# Reading a minibinder's interface with a DUF1599 protein

The target is a DUF1599 domain-containing protein from Brachyspira. Its binding site is mostly helical, with some contribution from loops, and mixes charged, polar and hydrophobic side chains.

Target sequence: MNTMNKEEQIKEWFNSLYEDFYIADITDIECLKSNIRSFKTNLKKQYKDFMAHNLKDLFMRSIGFLITKYKKDEYLILKQLETLLIKKNKDYNNSFDRTVDEYGYVVIAIRLEDKINRLNNLIKNNNEVKDESIEDTLLDIAGYSVLSLIYLENKELSND

Starting minibinder, 63 residues: MSDDDIDVKIEVEKQSDGSYEIKAYINNSSDARYLVGAKDKKELEETLKEVLKNVIETIKEIL

Predicted structure:
Amino acid sequence: MNTMNKEEQIKEWFNSLYEDFYIADITDIECLKSNIRSFKTNLKKQYKDFMAHNLKDLFMRSIGFLITKYKKDEYLILKQLETLLIKKNKDYNNSFDRTVDEYGYVVIAIRLEDKINRLNNLIKNNNEVKDESIEDTLLDIAGYSVLSLIYLENKELSND
Amino acid sequence: MSDDDIDVKIEVEKQSDGSYEIKAYINNSSDARYLVGAKDKKELEETLKEVLKNVIETIKEIL
């Protein structure tokens, strides 16, 4: 059984990330759209291992997008995201996990696809949109991907 | 001579449990653009059709 609280789980996830982190070589909006399509295909079939692969790709591509297109420092952007997730978990009392518990894995697809659709719209209309809105949306995609990966890992460990 | 080639690779790997992993690559990227599973040969056929549709859509967007 996992005895770590959510803040500890987030910290541990980022602490272990070093061994797996890479800068994705595909950092365009179409790669994020293809990732969510793959995730939905695997979700329909409940293929949790492939769903986890899709979520890791979404994380790596969203962070890679921030690093390569918006010139963010790798260390600082990862620390920024970790801090954001810890703060949001406190502010919302782990509402993400409770919502997935109640409605199922489809919540993950809805959250991520809404953000990817927003990102697509922001990029299409970028002459009038500040980079900060695009950057915030990319961080949200990466953040939901991390929360979803932690959620899936917790379910595997609990053997419900 | 001005036409650019587009490389598409679809890899199908049988897993130890008998299921299949499908990866699609465009223009020799090191990462697959699509990664999906199929549990048997019948599902593999339908999944490959879906992957090809997604590959076509991606090609249309990046050209």

All structures and binding outcomes here come from computational prediction, not from measurement.

At the start, the binder's third strand lies along the site, its backbone hydrogen bonding to target S38, N42, K45 and N54. The preceding loop sits by target D25 and I26, and the binder's helix reaches target E30, T41, K45 and Y47. Each round mutates the baseline, meaning the best design so far.

## Round 1

D to E at position 31, R to D at position 33 and E to D at position 43 on the binder: predicted binding is down against the baseline.

In the baseline, binder D31 lies near the like-charged target D25, while binder R33 and E43 form salt bridges with target D28 and K45, respectively. The variant cannot be placed reliably. Reversing one charge and shortening the other's reach may cost both bridges. The starting design stays.

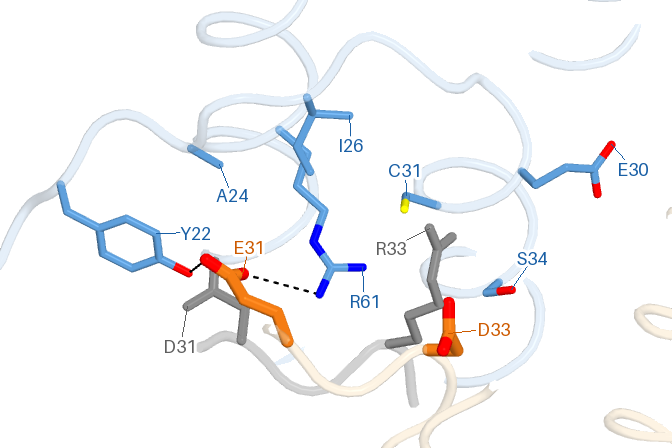
Binder R to D at position 33 and D to E at position 31, with old side chains gray, new ones orange, and target residues including I26, E30 and R61 blue. The close-ups each come from a single predicted structure, whose polar contacts are dashed; the text follows the consensus of the predictions, so the two can differ.

## Round 2

The binder receives R to Y at position 33 and E to R at position 43. The predicted outcome for binding is a decline.

No dependable pose emerges. Neither original salt bridge could survive these mutations, and arginine would put a positive charge where binder E43 meets target K45 and Y47. Both mutations are dropped.

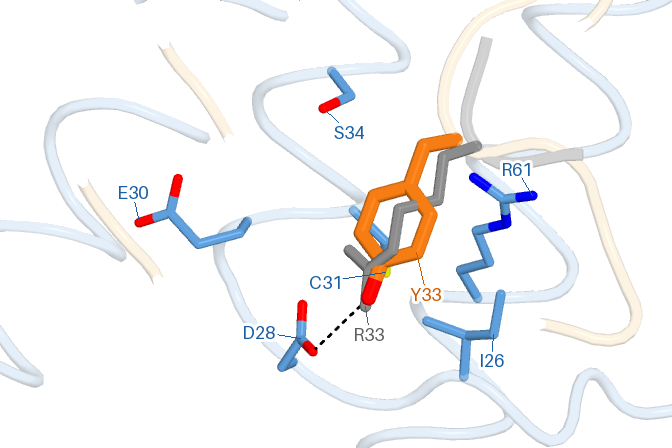
Binder R to Y at position 33, with target I26, D28 and E30.

## Round 3

Following E to Y at position 21 and E to D at position 57, modelled binding is reduced.

Binder E21, on the second strand, rests against target F50, while binder E57 on the helix only grazes target R37. The variant's placement is uncertain, and these contacts do not explain the decline. The baseline stands.

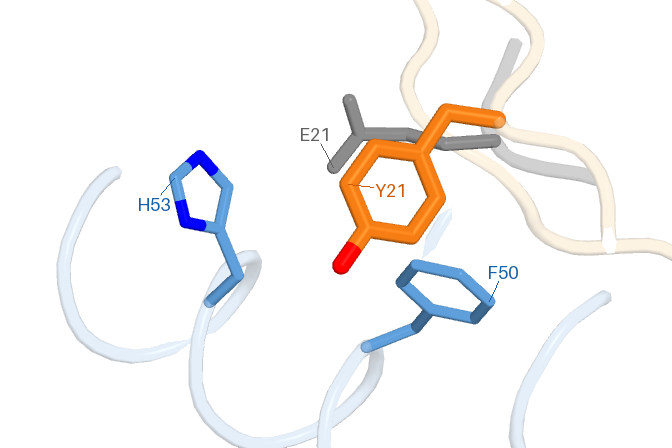
Binder E to Y at position 21, with target F50 and H53.

## Round 4

Together, S to E at position 29, N to W at position 54 and E to K at position 61 are predicted to enhance affinity over the baseline.

Binder loop position 29 keeps its contact with target I26. On the helix, binder N54 hardly reaches target R37, whereas the larger tryptophan lies against target R37 and S34 and hydrogen bonds to the latter. Binder K61 turns a like-charge pairing with target E30 into a salt bridge. Nearby, binder Y34 shifts toward target S38 and T41, and binder E50 gains a salt bridge with target K45.

Added packing and better charge matching could both contribute. All three mutations enter the baseline.

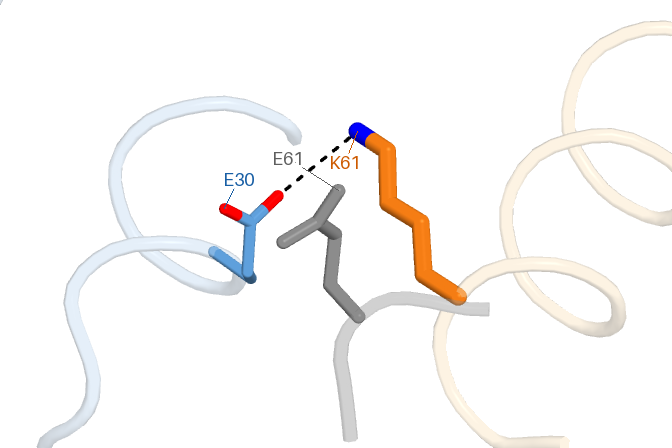
Binder E to K at position 61, with target E30.

## Round 5

R to K at position 33, L to I at position 35 and W to N at position 54 on the binder: computed binding is sharply down.

Baseline R33 touches the target only lightly, but binder L35 sits against target F50 and H53. Isoleucine branches closer to the backbone and may fit there poorly, while asparagine presumably gives up the tryptophan's packing. The variant has no trustworthy pose to test either idea and is set aside.

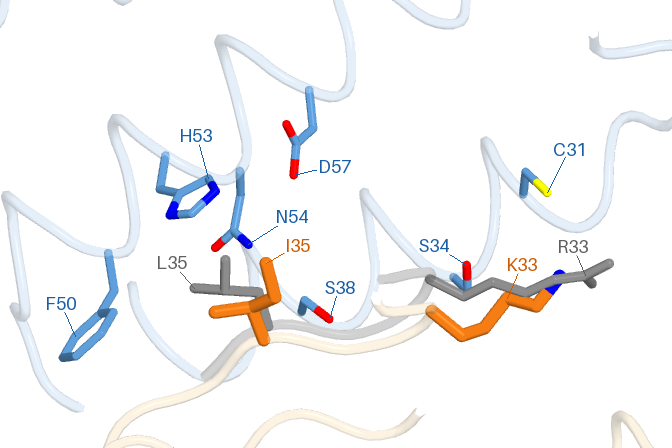
Binder L to I at position 35 and R to K at position 33, with target C31, S34, F50 and H53.

## Round 6

The binder receives Y to W at position 34, V to Q at position 36 and E to Y at position 43. The predicted outcome is a large decline in binding.

In the baseline, binder Y34 hydrogen bonds to target T41, and the compact binder V36 fits against target S38, T41 and N42. Larger residues may crowd this stretch, and tyrosine cannot replace the salt bridge to target K45. How the variant would sit is unresolved, and the baseline is retained.

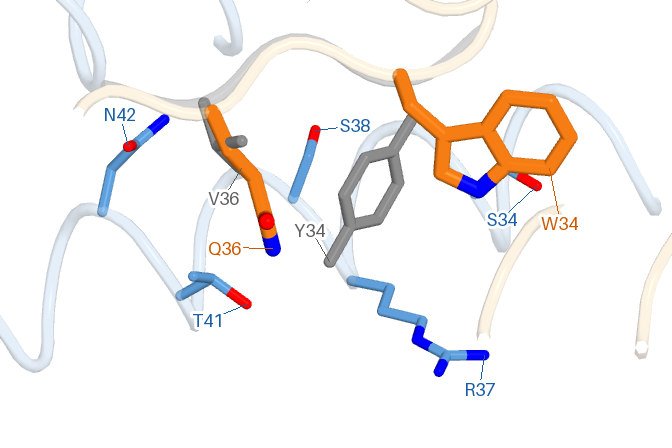
Binder V to Q at position 36 and Y to W at position 34, overlaid on the baseline pose, with target S38, T41 and N42.

## Round 7

Following E to N at position 21 and E to S at position 50, predicted binding is greatly reduced.

The binder's glutamates contact target F50 and K45, respectively. Short, neutral serine cannot keep the salt bridge to that lysine, though the mutation at position 21 may matter too. No convincing complex forms, and neither mutation is kept.

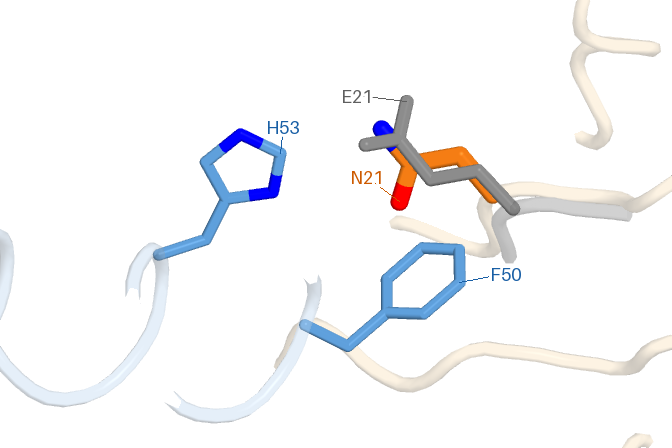
Binder E to N at position 21, with target F50 and H53.

## Round 8

Compared with the baseline, S to N at position 30, Y to D at position 34 and L to D at position 35 are predicted to reduce affinity severely.

Binder S30 merely brushes target D25, but binder Y34 covers target R37 and S38, and binder L35 covers target F50 and H53. Aspartates offer little packing surface and are costly to remove from water, which may explain why the variant finds no settled pose. It is discarded.

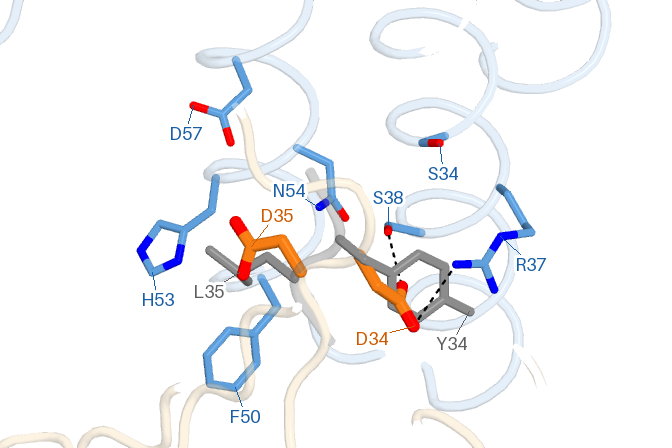
Binder L to D at position 35 and Y to D at position 34, with target R37, S38, F50 and H53.

## Round 9

E to I at position 21 and L to Y at position 35 on the binder: predicted binding is up.

Both positions still meet target F50, and binder Y35 also retains the contact with target H53. Its backbone regains a hydrogen bond to target S38 lost in round 4. Binder R33 gains contacts with target C31 and N35, although binder E50 loses its salt bridge.

A hydrophobic side chain and an aromatic ring plausibly suit the target's rings better than the old pair. Both mutations carry forward.

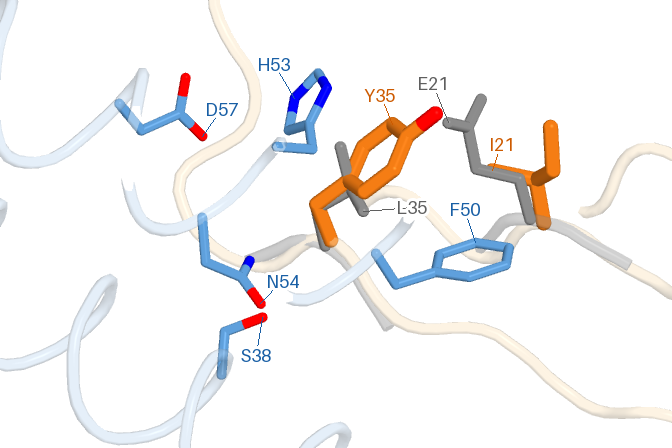
Binder L to Y at position 35 and E to I at position 21, with target S38, F50 and H53.

## Round 10

The binder receives R to K at position 33 and E to Q at position 57. The computed outcome is a steep decline in binding.

The lysine loses arginine's packing against target C31 and its backbone hydrogen bond to target N35, and sits near the positive target R61. Binder E57, by now salt bridged to target R37, gives way to a neutral hydrogen bond partner. Binder Y34 also loses its bond to target T41. Either mutation could be responsible, and neither is kept.

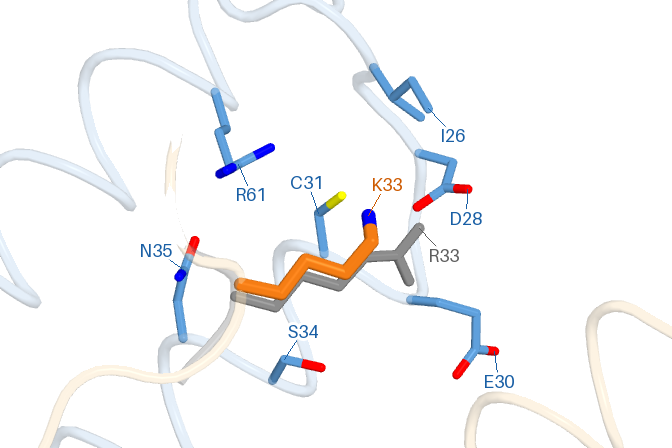
Binder R to K at position 33, with target C31, N35 and R61.

## Round 11

Following E to Q at position 57 and K to Q at position 61, modelled binding is essentially unaltered.

The salt bridges to target R37 and E30 disappear, but so does a like-charge approach to target K33, which may compensate. Since glutamine at binder position 57 is tolerated here, suspicion for round 10 leans toward the lysine mutation. The baseline does not change.

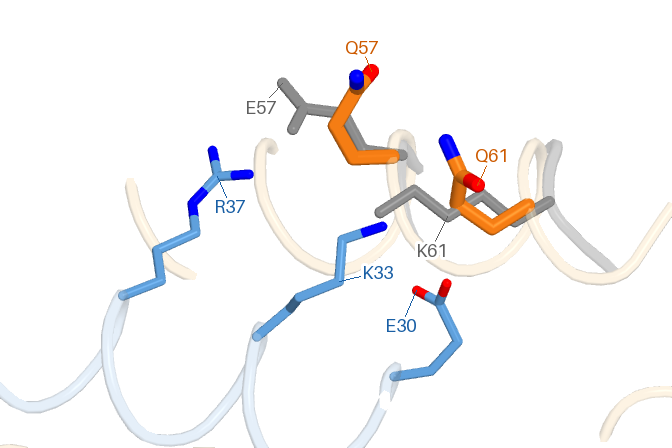
Binder K to Q at position 61 and E to Q at position 57, with target E30, K33 and R37.

## Round 12

Together, A to P at position 32 and Y to M at position 34 are predicted to roughly preserve the baseline's affinity.

Binder position 32 loses its backbone hydrogen bond to target R61. Methionine keeps tyrosine's contact with target S38 but not those with target R37 and T41. New packing between binder R33 and target S34 may offset these losses. Neither mutation is adopted in this round.

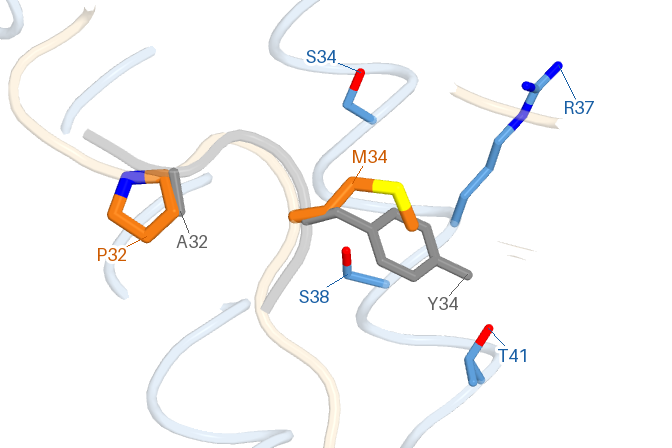
Binder Y to M at position 34 and A to P at position 32, with target R37, S38 and T41.

## Round 13

I to Q at position 21, R to Y at position 33 and V to Y at position 36 on the binder: predicted binding is down.

Binder Q21 still meets target F50, and binder Y33 spreads over target I26, E30, C31 and S34 while hydrogen bonding to target D28. However, binder position 36 loses contact with target N42, and binder Y34 and W54 lose their hydrogen bonds to target T41 and S34. Local gains seem to come at the expense of the surrounding fit, and the baseline holds.

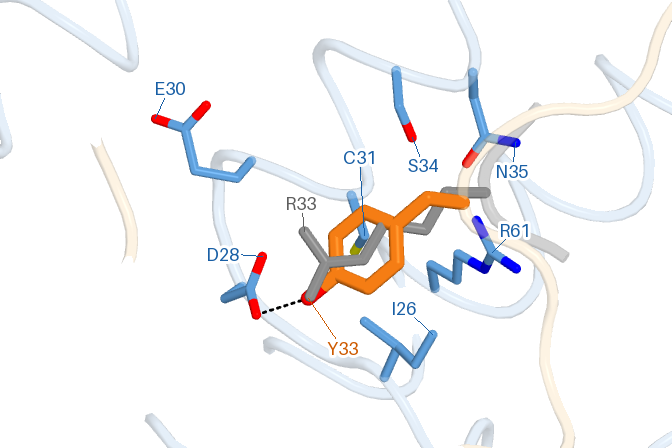
Binder R to Y at position 33, with target I26, D28, E30, C31 and S34.

## Round 14

The binder receives D to L at position 31 and A to P at position 32. The predicted outcome for binding is an improvement.

Leucine removes a negative charge beside target D25 and nestles among target Y22, A24, D57, M60 and R61. Both mutated positions make backbone hydrogen bonds to target R61, and binder S30 gains one to target Y22. Binder Y34 shifts onto target S34.

Burying leucine is an attractive explanation, but proline may help by stiffening the loop. Both join the baseline.

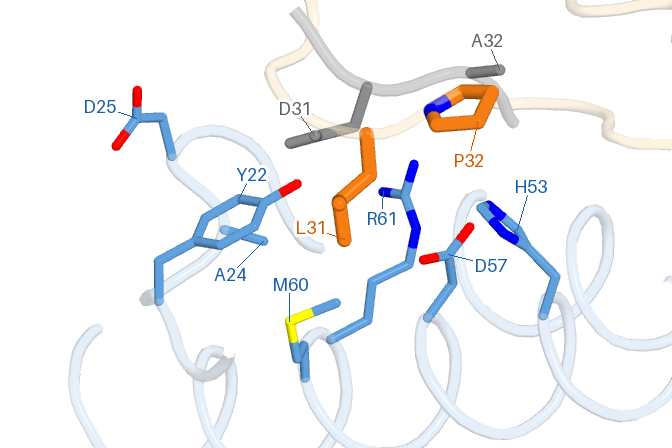
Binder D to L at position 31 and A to P at position 32, with target Y22, A24, D25, M60 and R61.

## Round 15

Following D to N at position 4 and Y to T at position 34, computed binding is reduced.

Binder loop position 4 makes no lasting target contact in either form. Threonine loses tyrosine's packing and hydrogen bond with target S34, and binder K61 now lies near the like-charged target K33. These changes may contribute to the decline. The variant is dropped.

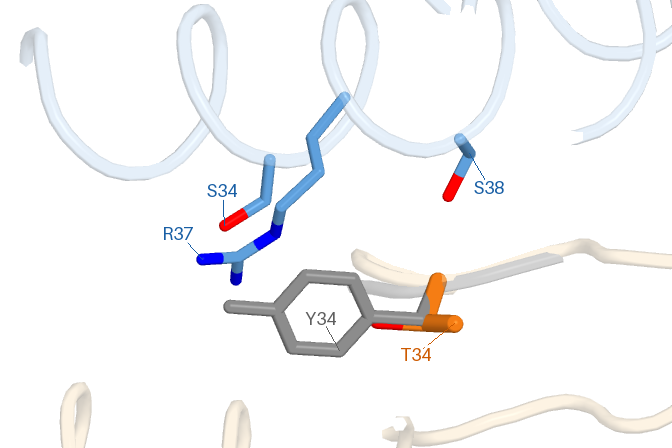
Binder Y to T at position 34, with target S34, R37 and S38.

## Round 16

Compared with the baseline, I to S at position 21 and Y to T at position 34 are predicted to leave affinity about the same.

Serine still touches target F50, and threonine again only skims the target. This time binder R33 gains a backbone hydrogen bond to target N35, and binder Y35 hydrogen bonds to target H53, perhaps compensating. Losing the ring at position 34 is therefore not always costly. The baseline remains.

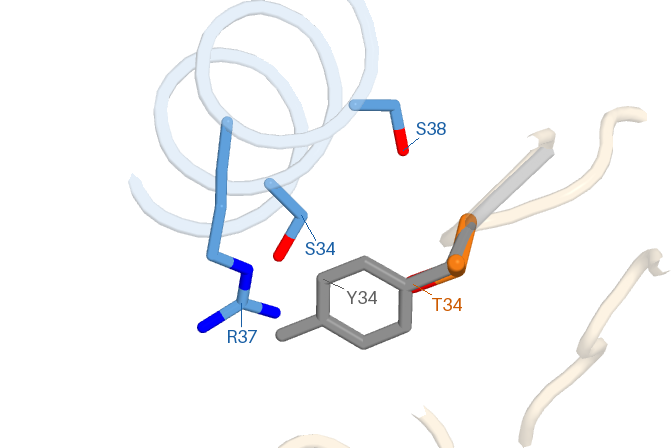
Binder Y to T at position 34, beside target S34, R37 and S38.

## What the target wants

The best design is that of round 14, which includes the mutations from rounds 4 and 9. It has a confidently modelled interface and is predicted to bind far better than the start.

Final sequence: MSDDDIDVKIEVEKQSDGSYIIKAYINNESLPRYYVGAKDKKELEETLKEVLKWVIETIKKIL

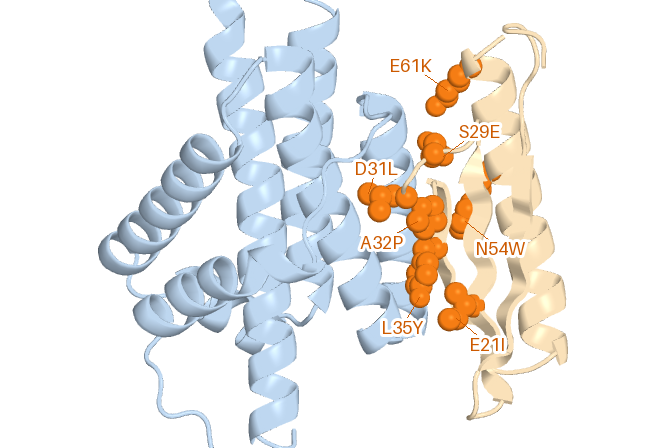
The final complex, with the target pale blue, the binder pale orange, and side chains that differ from the start as orange spheres.

Every round combines mutations, so preferences at single positions are inferences. The predictions favor a strand whose backbone at positions 35 and 37 hydrogen bonds to target S38, N42, K45 and N54, surrounded by hydrophobic and aromatic packing. That means binder L31, followed by P32, against target Y22 and M60; binder I21 and Y35 against target F50; a compact V36 on the strand; and binder W54 against target R37.

Among charged binder residues, they favor keeping arginine at position 33 and glutamate at position 43, the latter facing target K45 and Y47. Binder E57 and K61 complement target R37 and E30, though a pair of glutamines does about as well. Binder positions 21 and 34 also accept smaller residues in some combinations.

The predictions argue against aspartate at binder positions 33 to 35, larger side chains at position 36, and acidic residues facing target D25 or E30. Even conservative swaps, such as R to K at position 33 or L to I at position 35, deserve caution, since they appear only in variants with much weaker predicted binding.